Mutating a minibinder against a DUF3168 domain-containing protein

Target, a DUF3168 domain-containing protein: MVLAVERLLEELKARFDVPVFTKVPRYEAPGLFIRVDAGEPRASTVVSEDTLMAVQVYGGDLDETITLIGRLRQYLMDECYRVNPHIVWWREEAGPHEFPDPDTDTHTRYQLTGVLTTTLDLPA

Starting binder: SRRDYMTLLYEKVVNYFKLFKLAESKGLLNRDDRRNFRDFLNDIVGEDPELVDEELLKIIEDFRSQIEEAENA

Co-folded model of the target and the binder:
Amino acid sequence: MVLAVERLLEELKARFDVPVFTKVPRYEAPGLFIRVDAGEPRASTVVSEDTLMAVQVYGGDLDETITLIGRLRQYLMDECYRVNPHIVWWREEAGPHEFPDPDTDTHTRYQLTGVLTTTLDLPA
Amino acid sequence: SRRDYMTLLYEKVVNYFKLFKLAESKGLLNRDDRRNFRDFLNDIVGEDPELVDEELLKIIEDFRSQIEEAENA
């Protein structure tokens, strides 16, 4: 079984030229990176599941941070379900907004949220 | 733009039709599943019928027809 967060990580790593993590690096964090924080999957149909995703961009430069999360938003809204057969849909819950991380003073953090619908890996 | 929104609506309907076909092919549709797919289609048509062009309407009607066929099988 492949989790929805694994599908999204694979896509973001292929599409964007910045590091992509599920946990914020504790030391030597890159100057610009993407973090995916996935909630618990829930059934959406008998063959699909919905997973709430918080997708975050951390950056030392504000303009780069805002530019990247805008590109992320566009990719999720327009492309991801067209290029990956396991991604069915992206439903945006909240658009890009500043969401400070109290554990860092070197990076600005912007977040968007949405629900990713992915196919289930069902037995043949 | 309106064209972009219509394209997104088209893609959503097509992708959920594919999910219905997948469920049907595996013999996994129950009455609640068929109702959920039907309710989805009804919401699309009722929300903004002016965004449903002739091509999308044909796909919606095919989807609805196949839901009905599954109920009778």

All structures and mutation effects here come from computational predictions, not measurements.

Step 1. Q: Binder Leu8, on helix 1, rests against target Trp89. Does p.Leu8Arg weaken or strengthen the predicted grip? A: It strengthens it, making this the baseline, the best design so far and the one further mutations build on. Arginine keeps the contact, reaches target Met77 and forms a salt bridge with target Asp78, the likely source of the gain.

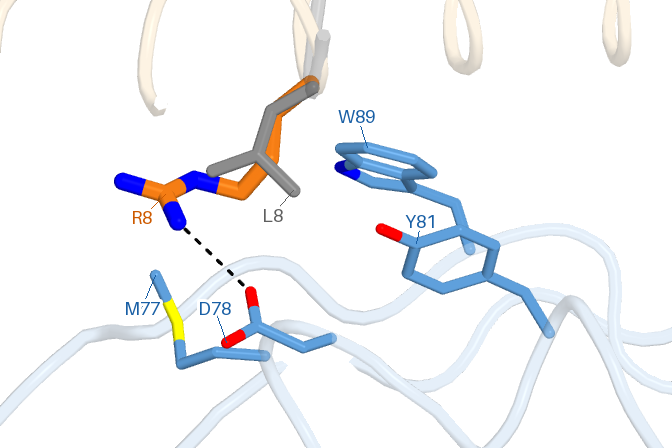
Here p.Leu8Arg appears with the old side chain gray, the new one orange, and target Met77, Asp78, Tyr81 and Trp89 blue. Only one of the repeated predictions is pictured each time, with dashes for its possible hydrogen bonds; the description keeps to bonds found in a majority of the models.

Step 2. Q: Binder Glu11 touches and hydrogen-bonds to target Tyr81 and forms a salt bridge with target Arg82. What is the net effect of p.Glu11Tyr? A: A large predicted gain, carried forward. Tyrosine lies against both residues, while binder Asn15 gains a hydrogen bond to target Tyr81's backbone and contact with target Val88. The ring probably seats this part of the helix better.

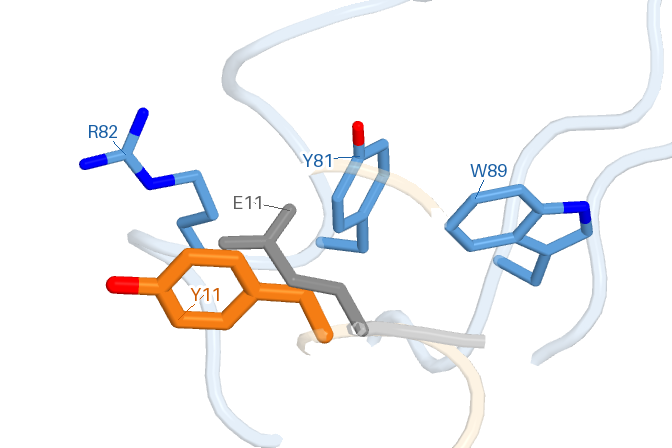
The p.Glu11Tyr site with target Tyr81, Arg82 and Trp89.

Step 3. Q: Binder Asp4 has no consistent target contact. Is p.Asp4Arg a gain, a loss or neutral? A: Neutral in the prediction, so the baseline stands. Arginine finds no partner either, which may be why reversing the charge matters little.

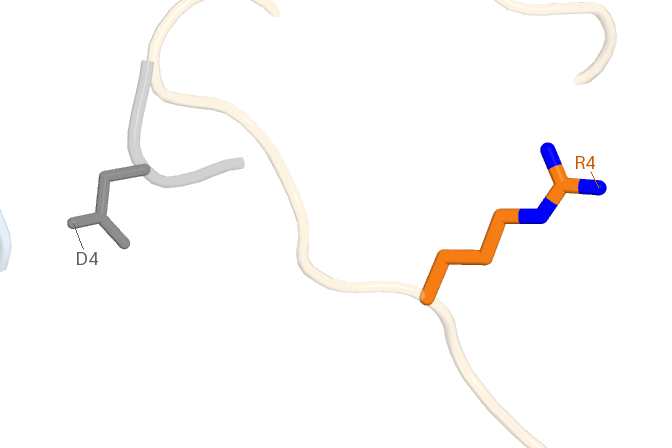
The p.Asp4Arg site, with the old binder overlaid on the new pose and no target residue close enough to draw.

Step 4. Q: Binder Tyr16 leans on target Val88. Does p.Tyr16Thr loosen or tighten the modelled hold? A: It loosens it greatly, and tyrosine stays. Threonine makes no stable contact, probably because it cannot fill the ring's space.

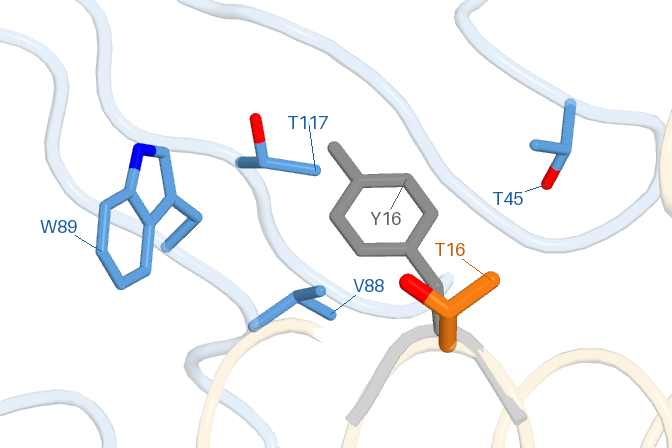
The p.Tyr16Thr site with target Thr45, Val88, Trp89 and Thr117.

Step 5. Q: What does p.Tyr16Met, replacing the same ring on target Val88, do to binding overall? A: It brings a large predicted loss. Methionine only grazes target Thr45, suggesting that a flexible hydrophobic chain cannot stand in for the broad aromatic surface.

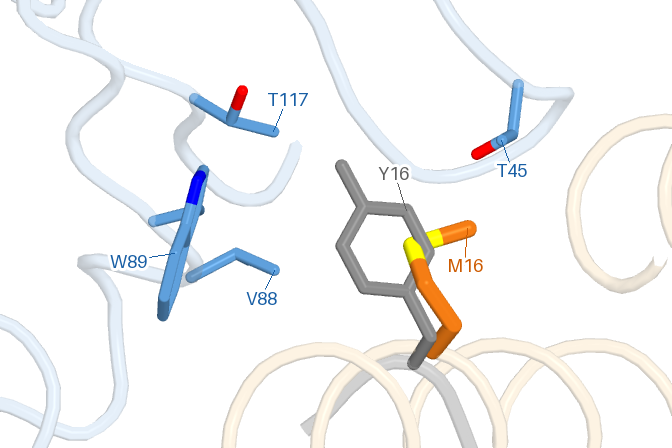
A view of p.Tyr16Met with target Thr45, Val88, Trp89 and Thr117.

Step 6. Q: Binder Tyr5 has no regular partner on the target. Is p.Tyr5Arg a gain, a loss or neutral? A: A predicted gain, which joins the baseline. Arginine has no steady partner either. Binder Phe40 now meets target Thr45, but the contacts do not clearly explain the improvement.

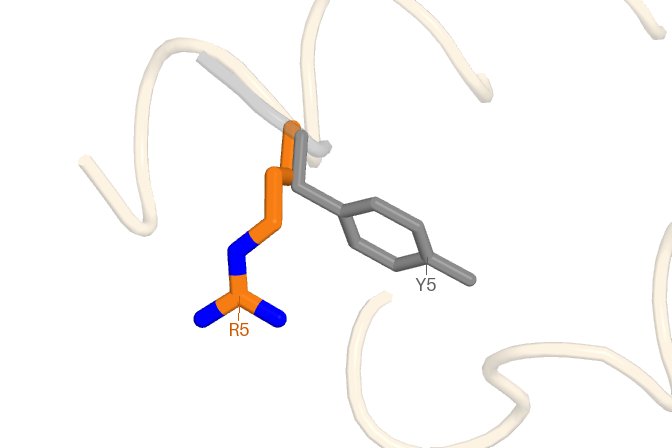
The p.Tyr5Arg site, with no target residue near enough to show.

Step 7. Q: Binder Tyr11 lies against target Tyr81 and Arg82. Does p.Tyr11Gln weaken or strengthen the predicted grip? A: It weakens it, so tyrosine remains. Glutamine touches both residues, but binder Asn15 loses its bond to target Tyr81 and its packing against target Val88. The ring again seems to help position a neighbor.

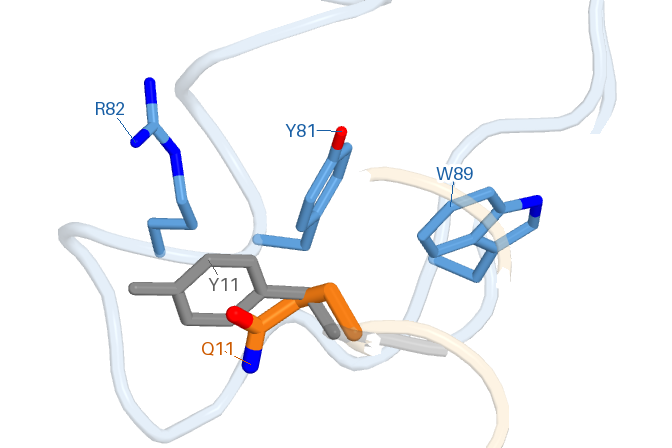
A view of p.Tyr11Gln with target Tyr81, Arg82 and Trp89.

Step 8. Q: Binder Asp33, on helix 2, touches target Val46. What is the net effect of p.Asp33Asn? A: Essentially none is predicted, and the baseline stands. The similarly sized asparagine keeps the contact, so the negative charge appears dispensable.

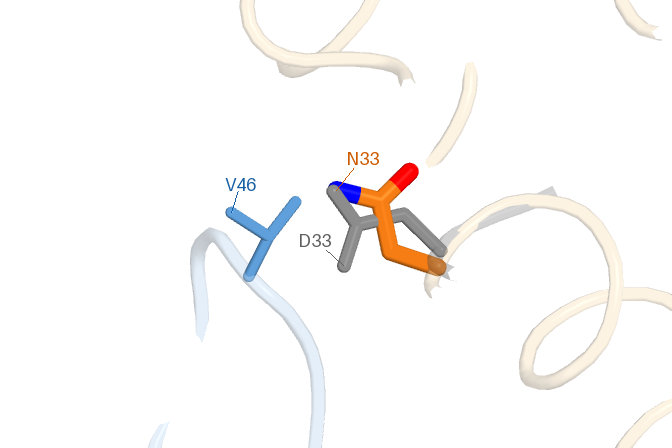
The p.Asp33Asn site beside target Val46.

Step 9. Q: Binder Lys26 hydrogen-bonds to the backbone of target Pro123. How should we label p.Lys26His: gain, loss or neutral? A: Neutral as modelled, so lysine stays. Histidine preserves the bond and adds contact with target Leu122, which apparently contributes little.

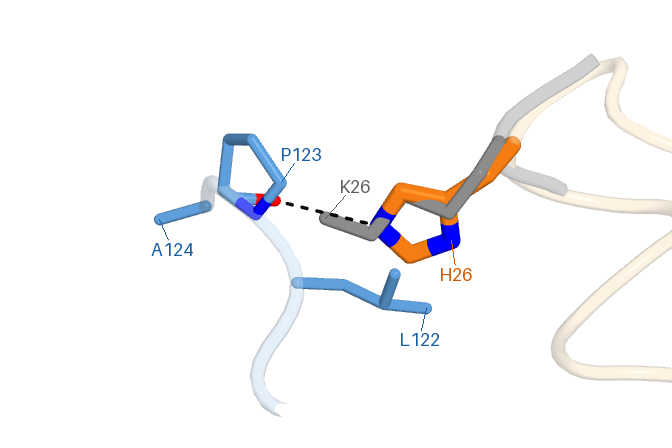
A view of p.Lys26His with target Leu122, Pro123 and Ala124.

Step 10. Q: Binder Asn15 hydrogen-bonds to the target backbone at Tyr81 and Val88 and nestles against the latter. Does p.Asn15Leu tighten or loosen the predicted hold? A: It loosens it greatly and is dropped. The variant cannot be placed confidently on the target, leaving its contacts uncertain. Leucine's side chain cannot form hydrogen bonds, so the likely cause is a lost polar anchor.

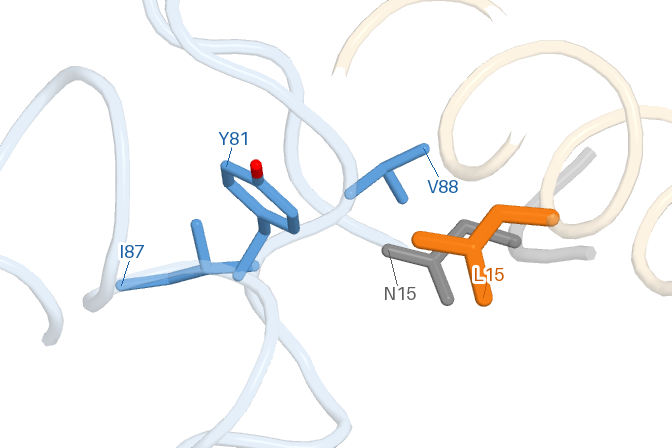
The p.Asn15Leu site with target Tyr81, Ile87 and Val88.

Step 11. Q: Binder Lys12 lies against target Trp89. What is the net result of p.Lys12Glu? A: A predicted loss in binding, so lysine stays. Glutamate still touches the tryptophan. Aromatic faces attract positive groups, so lysine may offer something beyond simple packing.

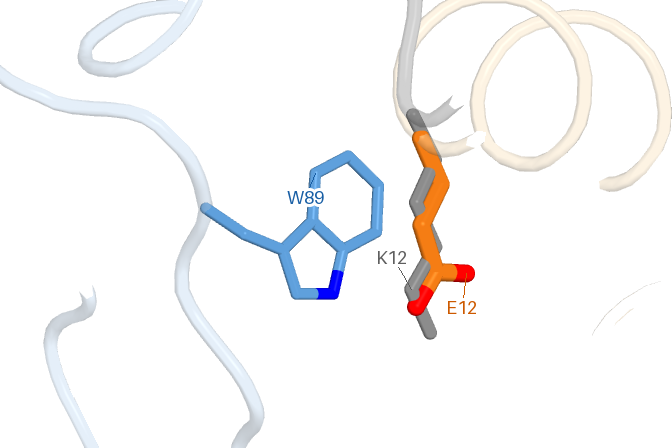
The p.Lys12Glu site beside target Trp89.

Step 12. Q: At that same contact with target Trp89, is p.Lys12Ile a gain, a loss or neutral? A: A large predicted loss. Isoleucine keeps the contact, but binder Phe40 trades target Thr45 for Trp89, and binder Asp4 comes near the like-charged target Asp78. Besides removing a charge, the branched side chain may disturb how the binder sits.

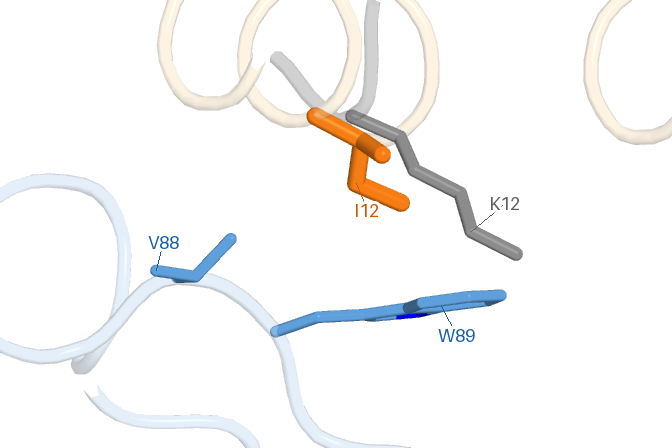
A view of p.Lys12Ile with target Val88 and Trp89.

Step 13. Q: Binder Phe37, on helix 2, presses on target Thr45. Does p.Phe37Leu weaken or strengthen the computed grip? A: It weakens it sharply and is not kept. Leucine has no lasting contact, binder Leu19 loses target Ser48 and Val88, and binder Leu22 loses target Val47. The larger ring probably supports the fit of both helices.

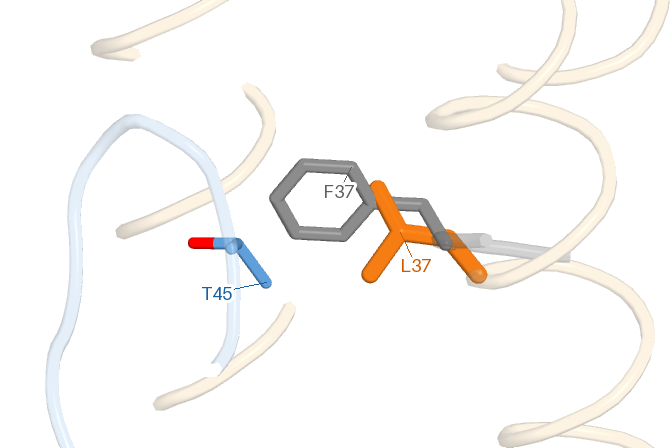
The p.Phe37Leu site beside target Thr45.

Step 14. Q: Binder Ala23 sits against target Val47. What is the net effect of p.Ala23Thr? A: A large predicted loss, so alanine stays. Threonine still meets the valine, but binder Leu22, Lys26 and Phe40 each lose a contact. This spot may be too snug for a larger, branched, polar side chain.

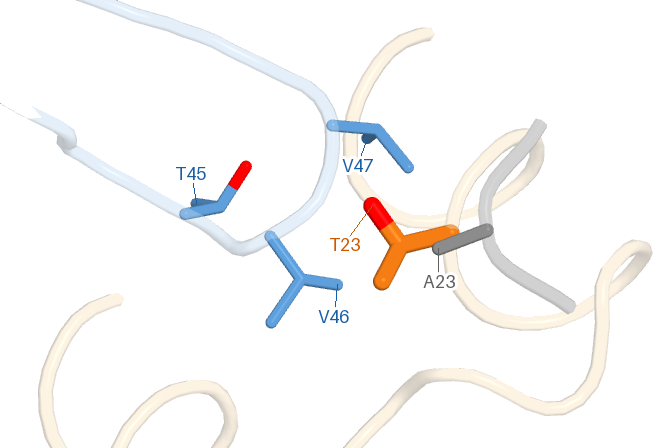
A view of p.Ala23Thr with target Thr45, Val46 and Val47.

Step 15. Q: Back at binder Lys12 on target Trp89, is p.Lys12Met a gain, a loss or neutral? A: A predicted loss, leaving the baseline unchanged. Methionine retains the contact, while binder Phe40 leaves target Thr45. Since methionine is also long and unbranched, lysine's positive charge looks like the missing ingredient.

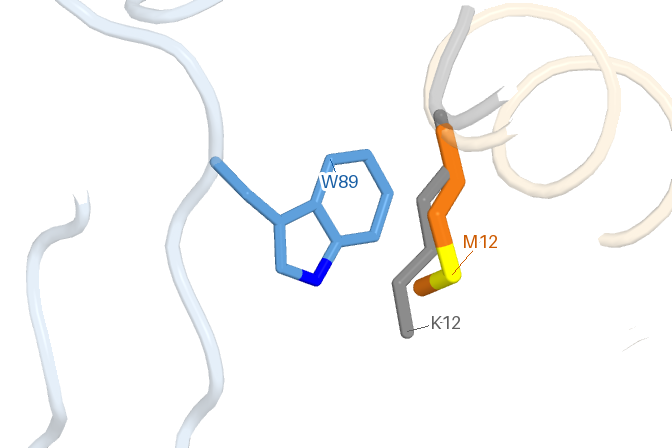
The p.Lys12Met site beside target Trp89.

Step 16. Q: Binder Asp33 touches target Val46. Does p.Asp33Phe loosen or tighten the modelled hold? A: It loosens it and is set aside. The ring reaches target Thr45 as well as Val46, but binder Phe37 and Phe40 both lose that threonine. The added bulk probably crowds out existing packing.

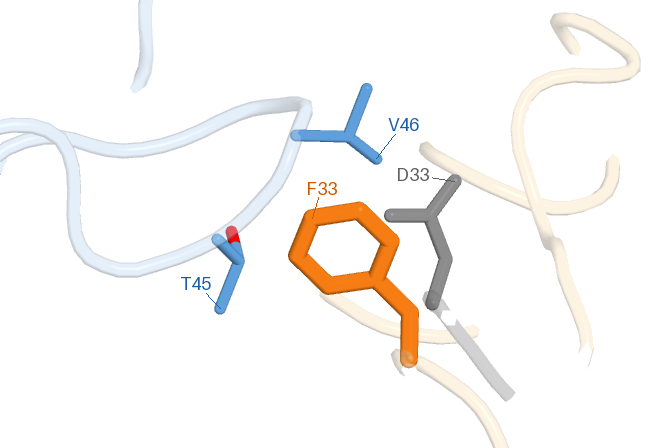
A view of p.Asp33Phe with target Thr45 and Val46.

Step 17. Q: Binder Phe40, on helix 2, rests on target Thr45. What does p.Phe40Ile do to binding overall? A: It gives a predicted gain and enters the baseline. Isoleucine only brushes target Ser44 and Thr45, but binder Asn36 gains a hydrogen bond to that serine's backbone. A smaller side chain may let the helix settle against the target strand.

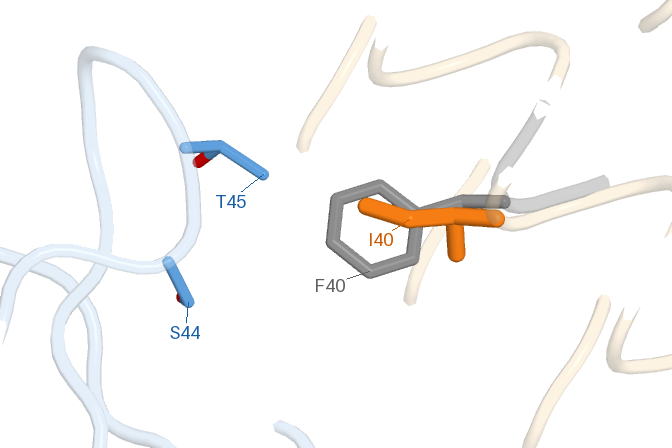
The p.Phe40Ile site with target Ser44 and Thr45.

Step 18. Q: Binder Arg8 forms a salt bridge with target Asp78. Is p.Arg8Leu a gain, a loss or neutral? A: A predicted loss, so arginine stays. Leucine returns to target Trp89, but that hydrophobic contact apparently cannot make up for the charge pair.

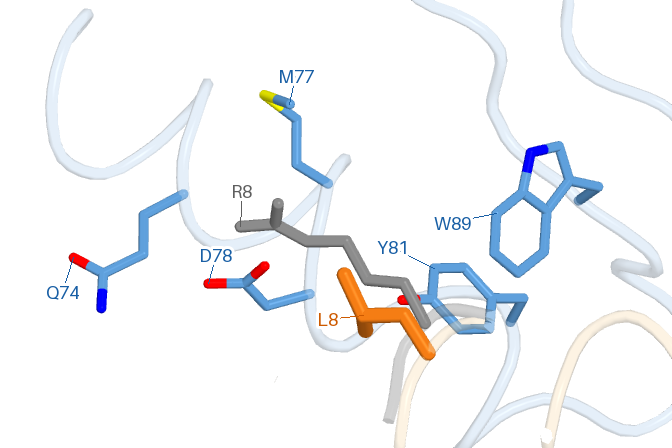
A view of p.Arg8Leu with target Gln74, Met77, Asp78, Tyr81 and Trp89.

The best design of the series comes from step 17 and carries p.Tyr5Arg + p.Leu8Arg + p.Glu11Tyr + p.Phe40Ile. Its predicted binding is far better than that of the starting binder, and its interface is modelled with confidence.

Final binder: SRRDRMTRLYYKVVNYFKLFKLAESKGLLNRDDRRNFRDILNDIVGEDPELVDEELLKIIEDFRSQIEEAENA

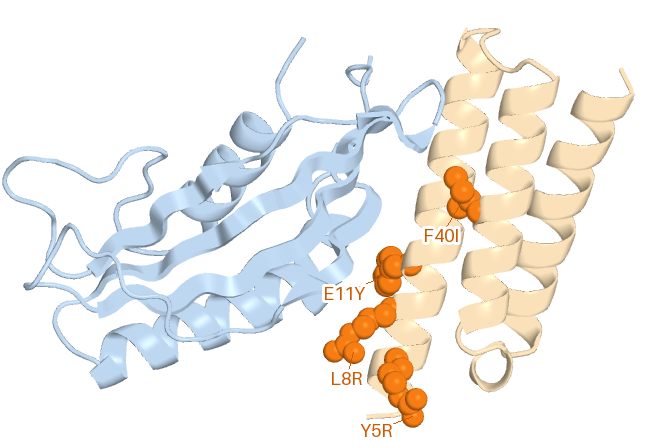
The whole final complex, with the target pale blue, the binder pale orange and the side chains that differ from the start as orange spheres.

Along binder helix 1, the predictions favor arginine at position 8 to pair with target Asp78, tyrosine at 11 against target Tyr81 and Arg82, and lysine at 12 on target Trp89. They strongly favor asparagine at 15 to bond with the target backbone, tyrosine at 16 on target Val88, and a small alanine at 23 against target Val47. Binder Leu19 and Leu28 add hydrophobic contacts, though neither is varied here.

On binder helix 2, the predictions favor phenylalanine at 37 against target Thr45, a compact aspartate or asparagine at 33, and isoleucine over phenylalanine at 40, with binder Asn36 bonding to the backbone of target Ser44. Away from the direct contacts, arginine is preferred to tyrosine at binder position 5, for unclear reasons.

The predictions argue against replacing the binder's rings at 11, 16 and 37, removing its positive charges at 8 and 12, giving up the hydrogen bonds at 15, or adding bulk at 23 and 33. A replacement can keep its own contact while its neighbors lose theirs, so judge each mutation across the whole interface.